The starting design is an antibody Fv directed at archaeal DNA-directed RNA polymerase subunit H. Structures and outcomes here are all computed, and none has been measured.

Target: MPDGGKIDVSLNNLVPKHEVISKSEEDKLLEAIGIRKQQLPKLKVTDPQCKLLGAKIGDVVKISRTDMGPNYYYRRVVK

Starting design: VH: QVQLQQSGAELMKPGASVKISCKATGYTFTDSIMEWVKQRPGHGLEWIGEIDTETGLIHYNEKFKGKATFTADKSSNTAYMQLSSLTSEDSAVYYCAREDLSDDIFIDYWGQGTSVTVSS VL: DIKMTQSPSSMYASLGERVTITCKASQDIDDYLNWFQQKPGKSPKTLIYRASNLADGVPSRFSGSGSGQDYSLTISSLEYEDMGIYYCLQDKSTRLTFGSGTKLEIK

The two are predicted to dock like this:
Amino acid sequence: MPDGGKIDVSLNNLVPKHEVISKSEEDKLLEAIGIRKQQLPKLKVTDPQCKLLGAKIGDVVKISRTDMGPNYYYRRVVK
Amino acid sequence: QVQLQQSGAELMKPGASVKISCKATGYTFTDSIMEWVKQRPGHGLEWIGEIDTETGLIHYNEKFKGKATFTADKSSNTAYMQLSSLTSEDSAVYYCAREDLSDDIFIDYWGQGTSVTVSS
Amino acid sequence: DIKMTQSPSSMYASLGERVTITCKASQDIDDYLNWFQQKPGKSPKTLIYRASNLADGVPSRFSGSGSGQDYSLTISSLEYEDMGIYYCLQDKSTRLTFGSGTKLEIK
Repeated sequence: MPDGGKIDVSLNNLVPKHEVISKSEEDKLLEAIGIRKQQLPKLKVTDPQCKLLGAKIGDVVKISRTDMGPNYYYRRVVK
Repeated sequence: QVQLQQSGAELMKPGASVKISCKATGYTFTDSIMEWVKQRPGHGLEWIGEIDTETGLIHYNEKFKGKATFTADKSSNTAYMQLSSLTSEDSAVYYCAREDLSDDIFIDYWGQGTSVTVSS
Repeated sequence: DIKMTQSPSSMYASLGERVTITCKASQDIDDYLNWFQQKPGKSPKTLIYRASNLADGVPSRFSGSGSGQDYSLTISSLEYEDMGIYYCLQDKSTRLTFGSGTKLEIK
């Protein structure tokens, strides 16, 4: 985004927080929701958020929208 | 080149335990889930369970809880299945099989199988 | 657990014939259905994943179709090398289940 694609200060709260969750948190998540890891929605390792986090294939990324309530989204990093 | 090399055939006595190994080469071991499958003559394929080789998360077929135990050794790129309290019902060929978490394919490579024979 | 009812249990077919093998799941599995081929004395080999996707190196005469609870494997023109046992497997749930298998023999 060369010009109008840059996020200004007023829009930074609209970009959800991304974080790689720990192995133990991942295990608890999958047990709690009762699905296989392979069923999680995907996030390409080439995605800018993966690069910023240093995320690797096989990681699970938690996406938080704290400004929109307690909703969390999880993605499995793939190639 | 992806390869899963299983340990050799085992002749076991009833009541004993056996540990089958599945050594992975040609890929990043921790980017996978290892599946374990039983095949008795005339009974087809039966899923035993799976282990996430990075996290250690295990799912068992309920039938095999208490019978099978999975471990994974990241340093040797080897998954293990131990079968306890062996009976004639445990005589079978056992397969390991890889699920590649970096891709959409469920199982893409199988080991060559390990024959376990439990004598009467 | 999700029960997989595979049919037929065995069949004979001629070279060049179109062959269809079916699997019915006891509940909707949302295309989490896989097909495997096992030739005599060999390990199973993945043919189809996610109901309809052809695995690498599998001949194009193999195809998968279906949705919901009802799935099929089709061989458009049977070849001698296709003899063996075919299995479906659902991976929708955390407790995977195989179909009982279909033995395919060439007359």

HC and LC mark the binder's heavy and light chains, each numbered sequentially; unmarked residues are the target's.

HC E35, HC E50, HC E99 and LC D91 form salt bridges with R36, a loop residue. CDR-H2 lies along the helix bearing K23, E26, D27 and E31. CDR-H3 reaches K37, Q38, K42, R76 and K79, while the light chain meets I35 and Q39.

## Step 1

Q: What does HC D52->R do in CDR-H2?

A: It ranks higher and becomes the parent sequence. The aspartate paired with K37 but sat near the like-charged E26. Arginine bridges to E26 and D27 and rests against K23. Matching this acidic patch apparently outweighs having K37 nearby and losing the bridge from HC E54 to K23.

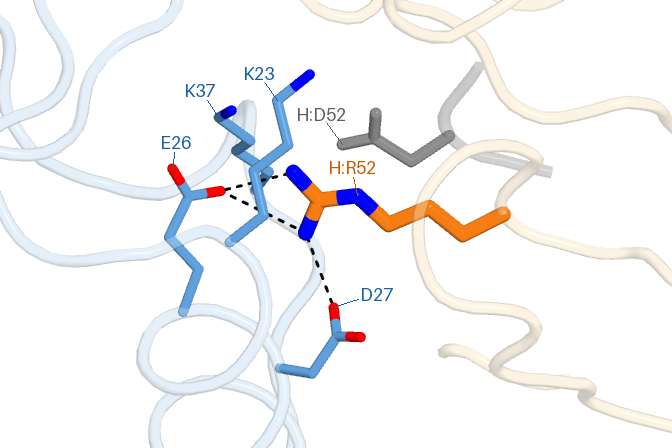
HC D52->R beside K23, E26, D27 and K37, with the old side chain gray, the new one orange and target residues blue. The close-ups each come from a single predicted structure, whose polar contacts are dashed; the discussion ignores those that don't recur across predictions.

## Step 2

Q: How does HC R52->S fare?

A: Predicted binding is much weaker. Serine makes no lasting contact and is probably too short to reach the acidic patch. HC E54 picks up bridges to K23 and K37, but also approaches E26.

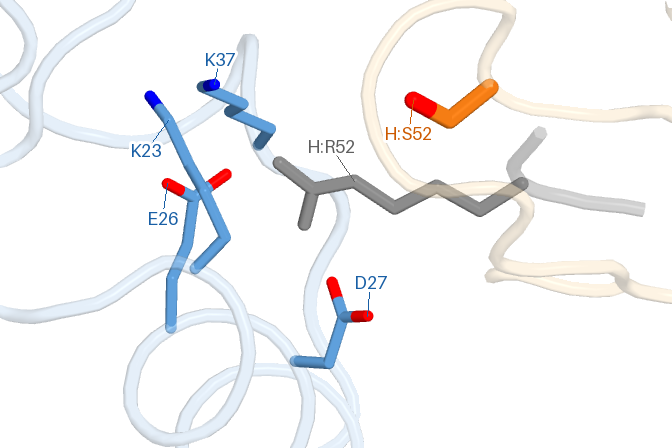
HC R52->S with K23, E26, D27 and K37.

## Step 3

Q: What about LC T94->D in CDR-L3?

A: The ranking hardly moves, so the parent sequence stays. Threonine only grazed G34, I35 and R36. Aspartate bridges to R36 but lies near E31, and LC L96 loses contact with R36, so gains and losses may cancel.

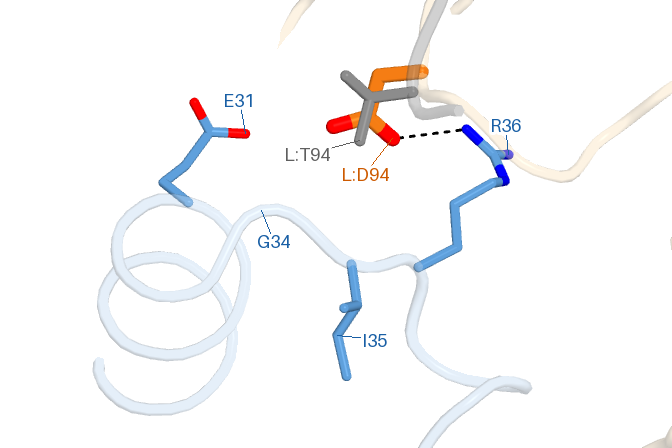
LC T94->D with E31, G34, I35 and R36.

## Step 4

Q: What follows from HC I33->P with HC E99->Q?

A: The pair is computed to be unfavorable. In CDR-H1, proline loses isoleucine's faint contact with R36. In CDR-H3, glutamine keeps the hydrogen bond to Q38 but gives up the R36 salt bridge. Either edit could be responsible.

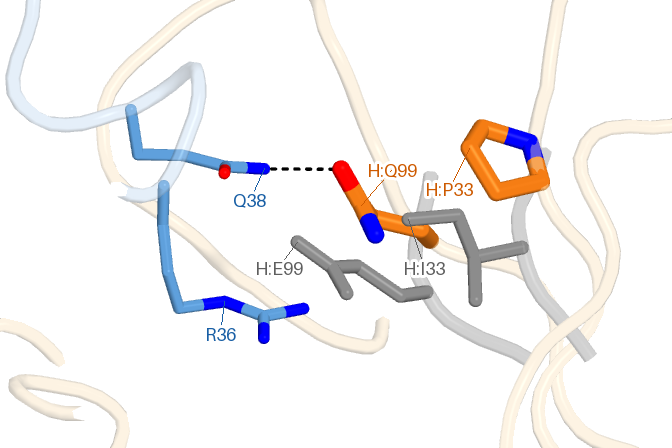
HC I33->P and HC E99->Q with R36 and Q38.

## Step 5

Q: How does HC S102->T affect the complex?

A: It is predicted to stabilize the complex and is carried forward. This CDR-H3 serine only brushed I57 and G58, whereas threonine nestles against both. Its extra methyl group likely suits that nonpolar surface.

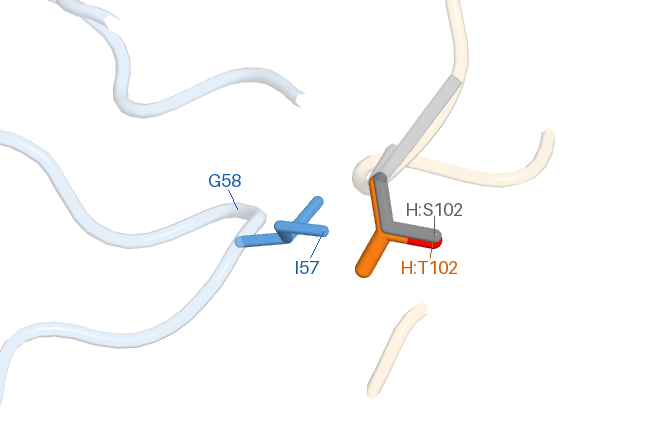
HC S102->T with I57 and G58.

## Step 6

Q: What happens with HC T53->P in CDR-H2?

A: It ranks about level and is not kept. Neither residue holds a target contact. HC F106 and LC T94 gain contacts with R36 while HC R52 slips off K23, with no evident net benefit.

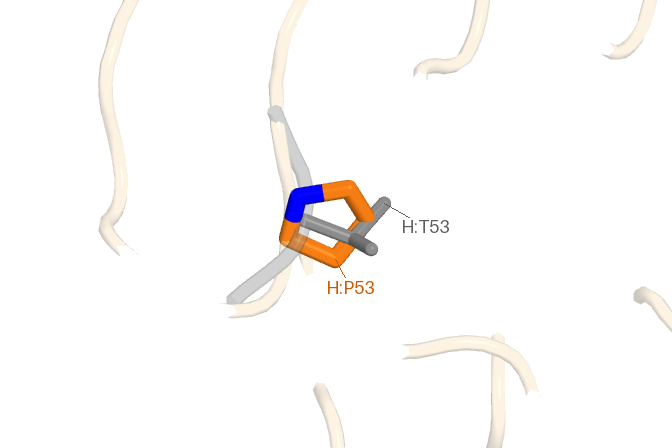
HC T53->P, with no target residue near enough to draw.

## Step 7

Q: And LC D91->N in CDR-L3?

A: Predicted binding is essentially unchanged, and the parent sequence stands. In the parent, aspartate only skims R36 and Q39, so its charge may matter little. Asparagine makes hydrogen bonds involving backbone with R36 and Q38, while CDR-H3 trades contacts, losing the bridge from HC D104 to K42.

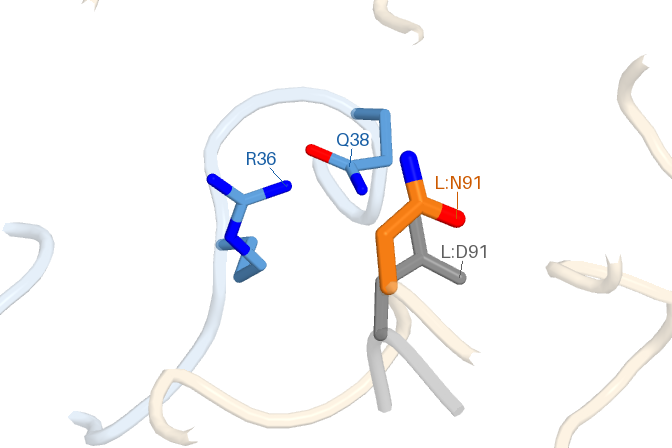
LC D91->N with R36 and Q38.

## Step 8

Q: What do HC R52->Y and HC D100->E do together?

A: They rank about even with the parent sequence, which is retained. Tyrosine gives up the bridges to E26 and D27, only grazing D27 and R36. In CDR-H3, the edit at HC 100 removes a faint contact with Q38. New CDR-H3 contacts with K37 and R76 may compensate, though others are lost. Arginine is evidently dispensable in this combination.

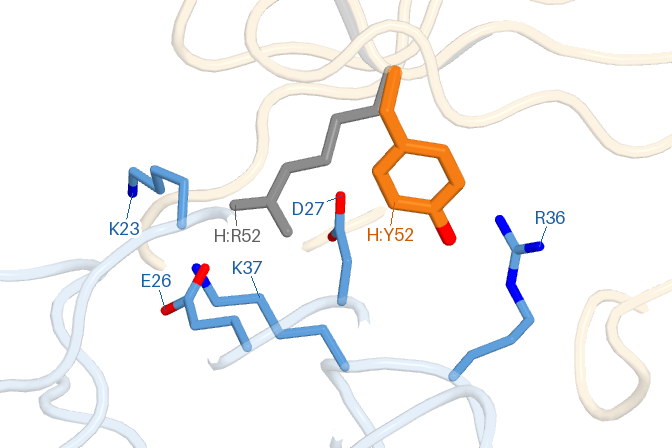
HC R52->Y with K23, E26, D27, R36 and K37.

## Step 9

Q: Where does HC T55->K lead?

A: It ranks far worse. This CDR-H2 threonine fitted against K23 and D27 and hydrogen bonded to D27. With lysine, the pose is too uncertain to describe. A long, positive side chain may crowd or repel K23.

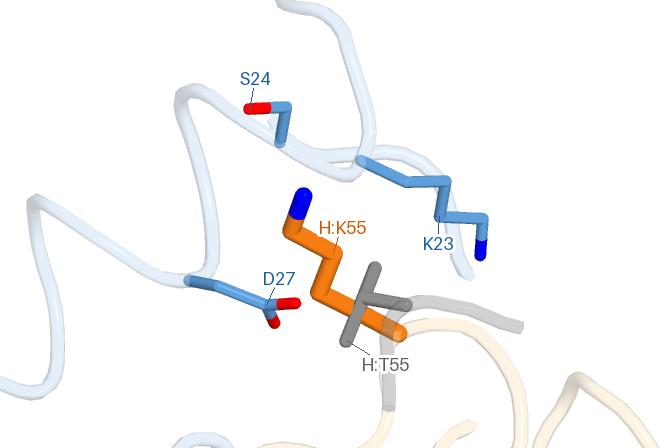
HC T55->K with K23, S24 and D27.

## Step 10

Q: How about HC R52->Y with HC T55->S?

A: The combination is computed to be strongly unfavorable. Tyrosine swaps arginine's salt bridges for a hydrogen bond to the K37 backbone. Serine still bonds to D27 but loses threonine's snug fit against K23 and D27. Since tyrosine was tolerated in step 8, suspicion falls on the missing methyl group, though neither edit is tested alone.

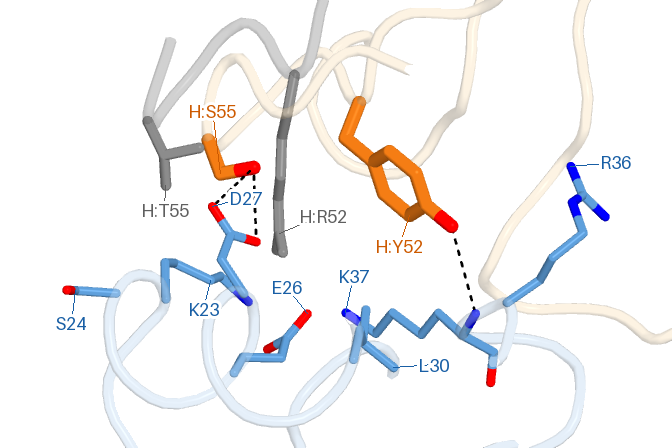
HC R52->Y and HC T55->S with K23, S24, E26, D27, L30, R36 and K37.

## Step 11

Q: What comes of HC D104->N with LC S93->E?

A: The design ranks lower. In CDR-H3, salt bridges to K42 and R76 give way to a hydrogen bond with R76. In CDR-L3, serine and glutamate alike only graze R36. The lost charge pairing is a plausible cause, but the edits cannot be separated.

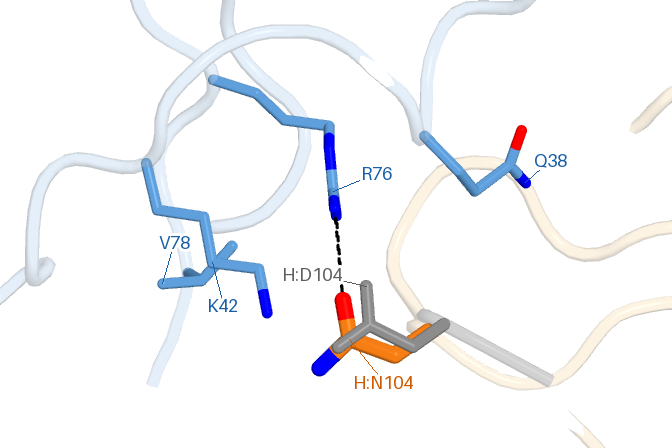
HC D104->N with Q38, K42, R76 and V78.

## Step 12

Q: What does HC R52->D do at this point?

A: Restoring the starting residue is predicted to destabilize the complex greatly. The bridges to E26 and D27 vanish, leaving a negative charge near E26. HC H59 also loses E31, and HC T102 loses G58. As in step 1, aspartate seems poorly matched to this patch.

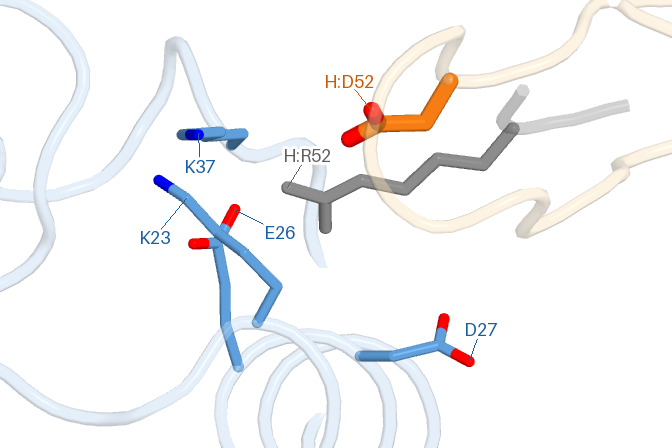
HC R52->D with K23, E26, D27 and K37.

## Step 13

Q: How does HC H59->R compare?

A: It makes little difference to the ranking and is not adopted. This CDR-H2 histidine leaned on E31 and hydrogen bonded to it. Arginine forms a salt bridge there, but its closeness to R36 may offset the gain.

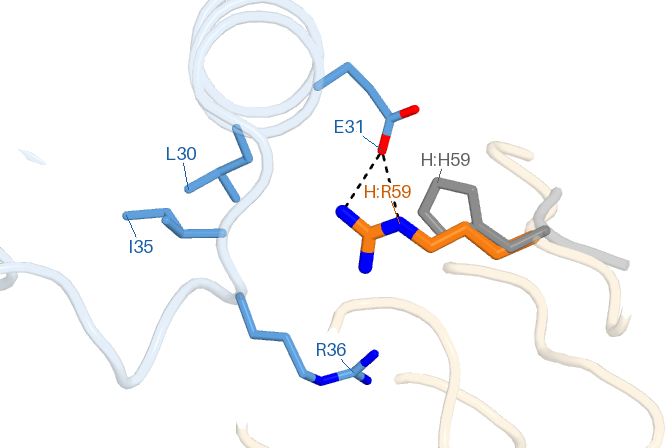
HC H59->R with L30, E31, I35 and R36.

## Step 14

Q: What is the effect of HC F106->Y with LC D30->S?

A: Predicted binding is stronger, and both edits enter the parent sequence. Their own contacts do not explain this: the CDR-H3 tyrosine loses phenylalanine's faint touch on R36, and the CDR-L1 position engages nothing before or after. The effect may be indirect. HC L101 gains a backbone hydrogen bond with K37, HC T102 bonds backbone to backbone with G58, and HC D103 settles against I57, while HC D104 loses its salt bridges. Neither edit can take sole credit.

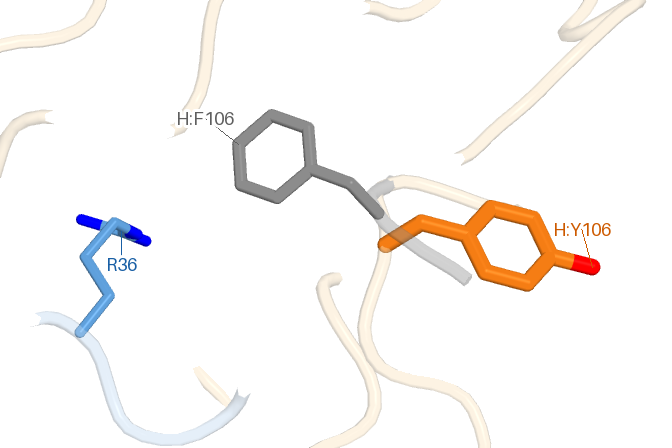
HC F106->Y with R36.

## Step 15

Q: What does HC E99->Q do by itself?

A: It is computed to be roughly neutral and is not kept. The R36 salt bridge fades to a glancing contact, perhaps tolerated because HC E35 and HC E50 also serve R36. This points toward the proline in step 4, although the parent sequence has since changed.

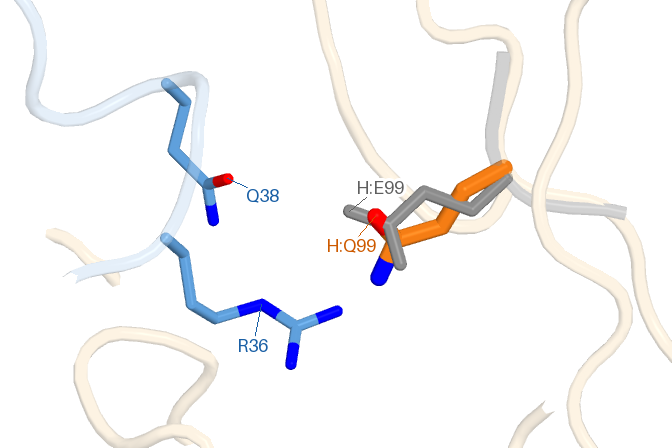
HC E99->Q with R36 and Q38.

## The final design

The best design comes from step 14 and carries HC D52->R, HC S102->T, HC F106->Y and LC D30->S. It ranks far higher than the start, with a confidently predicted interface.

Final design: VH: QVQLQQSGAELMKPGASVKISCKATGYTFTDSIMEWVKQRPGHGLEWIGEIRTETGLIHYNEKFKGKATFTADKSSNTAYMQLSSLTSEDSAVYYCAREDLTDDIYIDYWGQGTSVTVSS VL: DIKMTQSPSSMYASLGERVTITCKASQDISDYLNWFQQKPGKSPKTLIYRASNLADGVPSRFSGSGSGQDYSLTISSLEYEDMGIYYCLQDKSTRLTFGSGTKLEIK

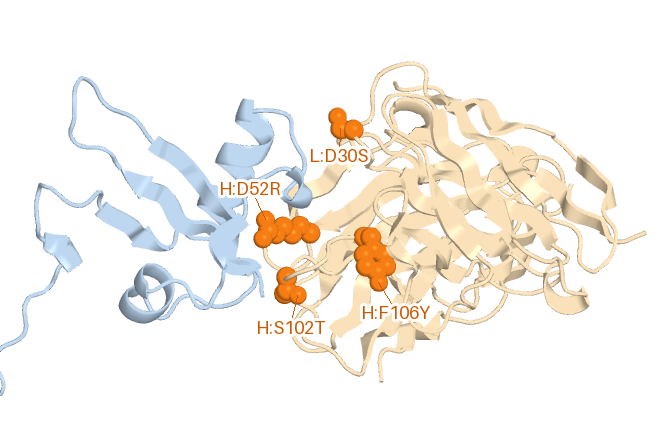
The final complex, with the target pale blue, the binder pale orange and side chains that differ from the start as orange spheres.

## What the target wants

Along the K23 to E31 helix, the predictions favor arginine at HC 52, facing E26 and D27, and threonine's compact shape and hydroxyl at HC 55. They disfavor aspartate or serine at HC 52 and lysine at HC 55. Tyrosine at HC 52 holds level in only one of its pairings.

R36 sits among the acidic HC E35, HC E50 and HC E99, though the last can be glutamine. Adding charges near both E31 and R36 brings no predicted gain, perhaps because each attracts one and repels the other.

At I57 and G58, the predictions favor threonine over serine at HC 102, with CDR-H3 backbone bonds to K37, G58 and R76 and light chain contacts at Q38 and Q39 completing the interface. HC Y106 and LC S30 are favored as a pair. Proline at HC 33 and removal of the charge at HC 104 warrant caution, though each appears only alongside another edit.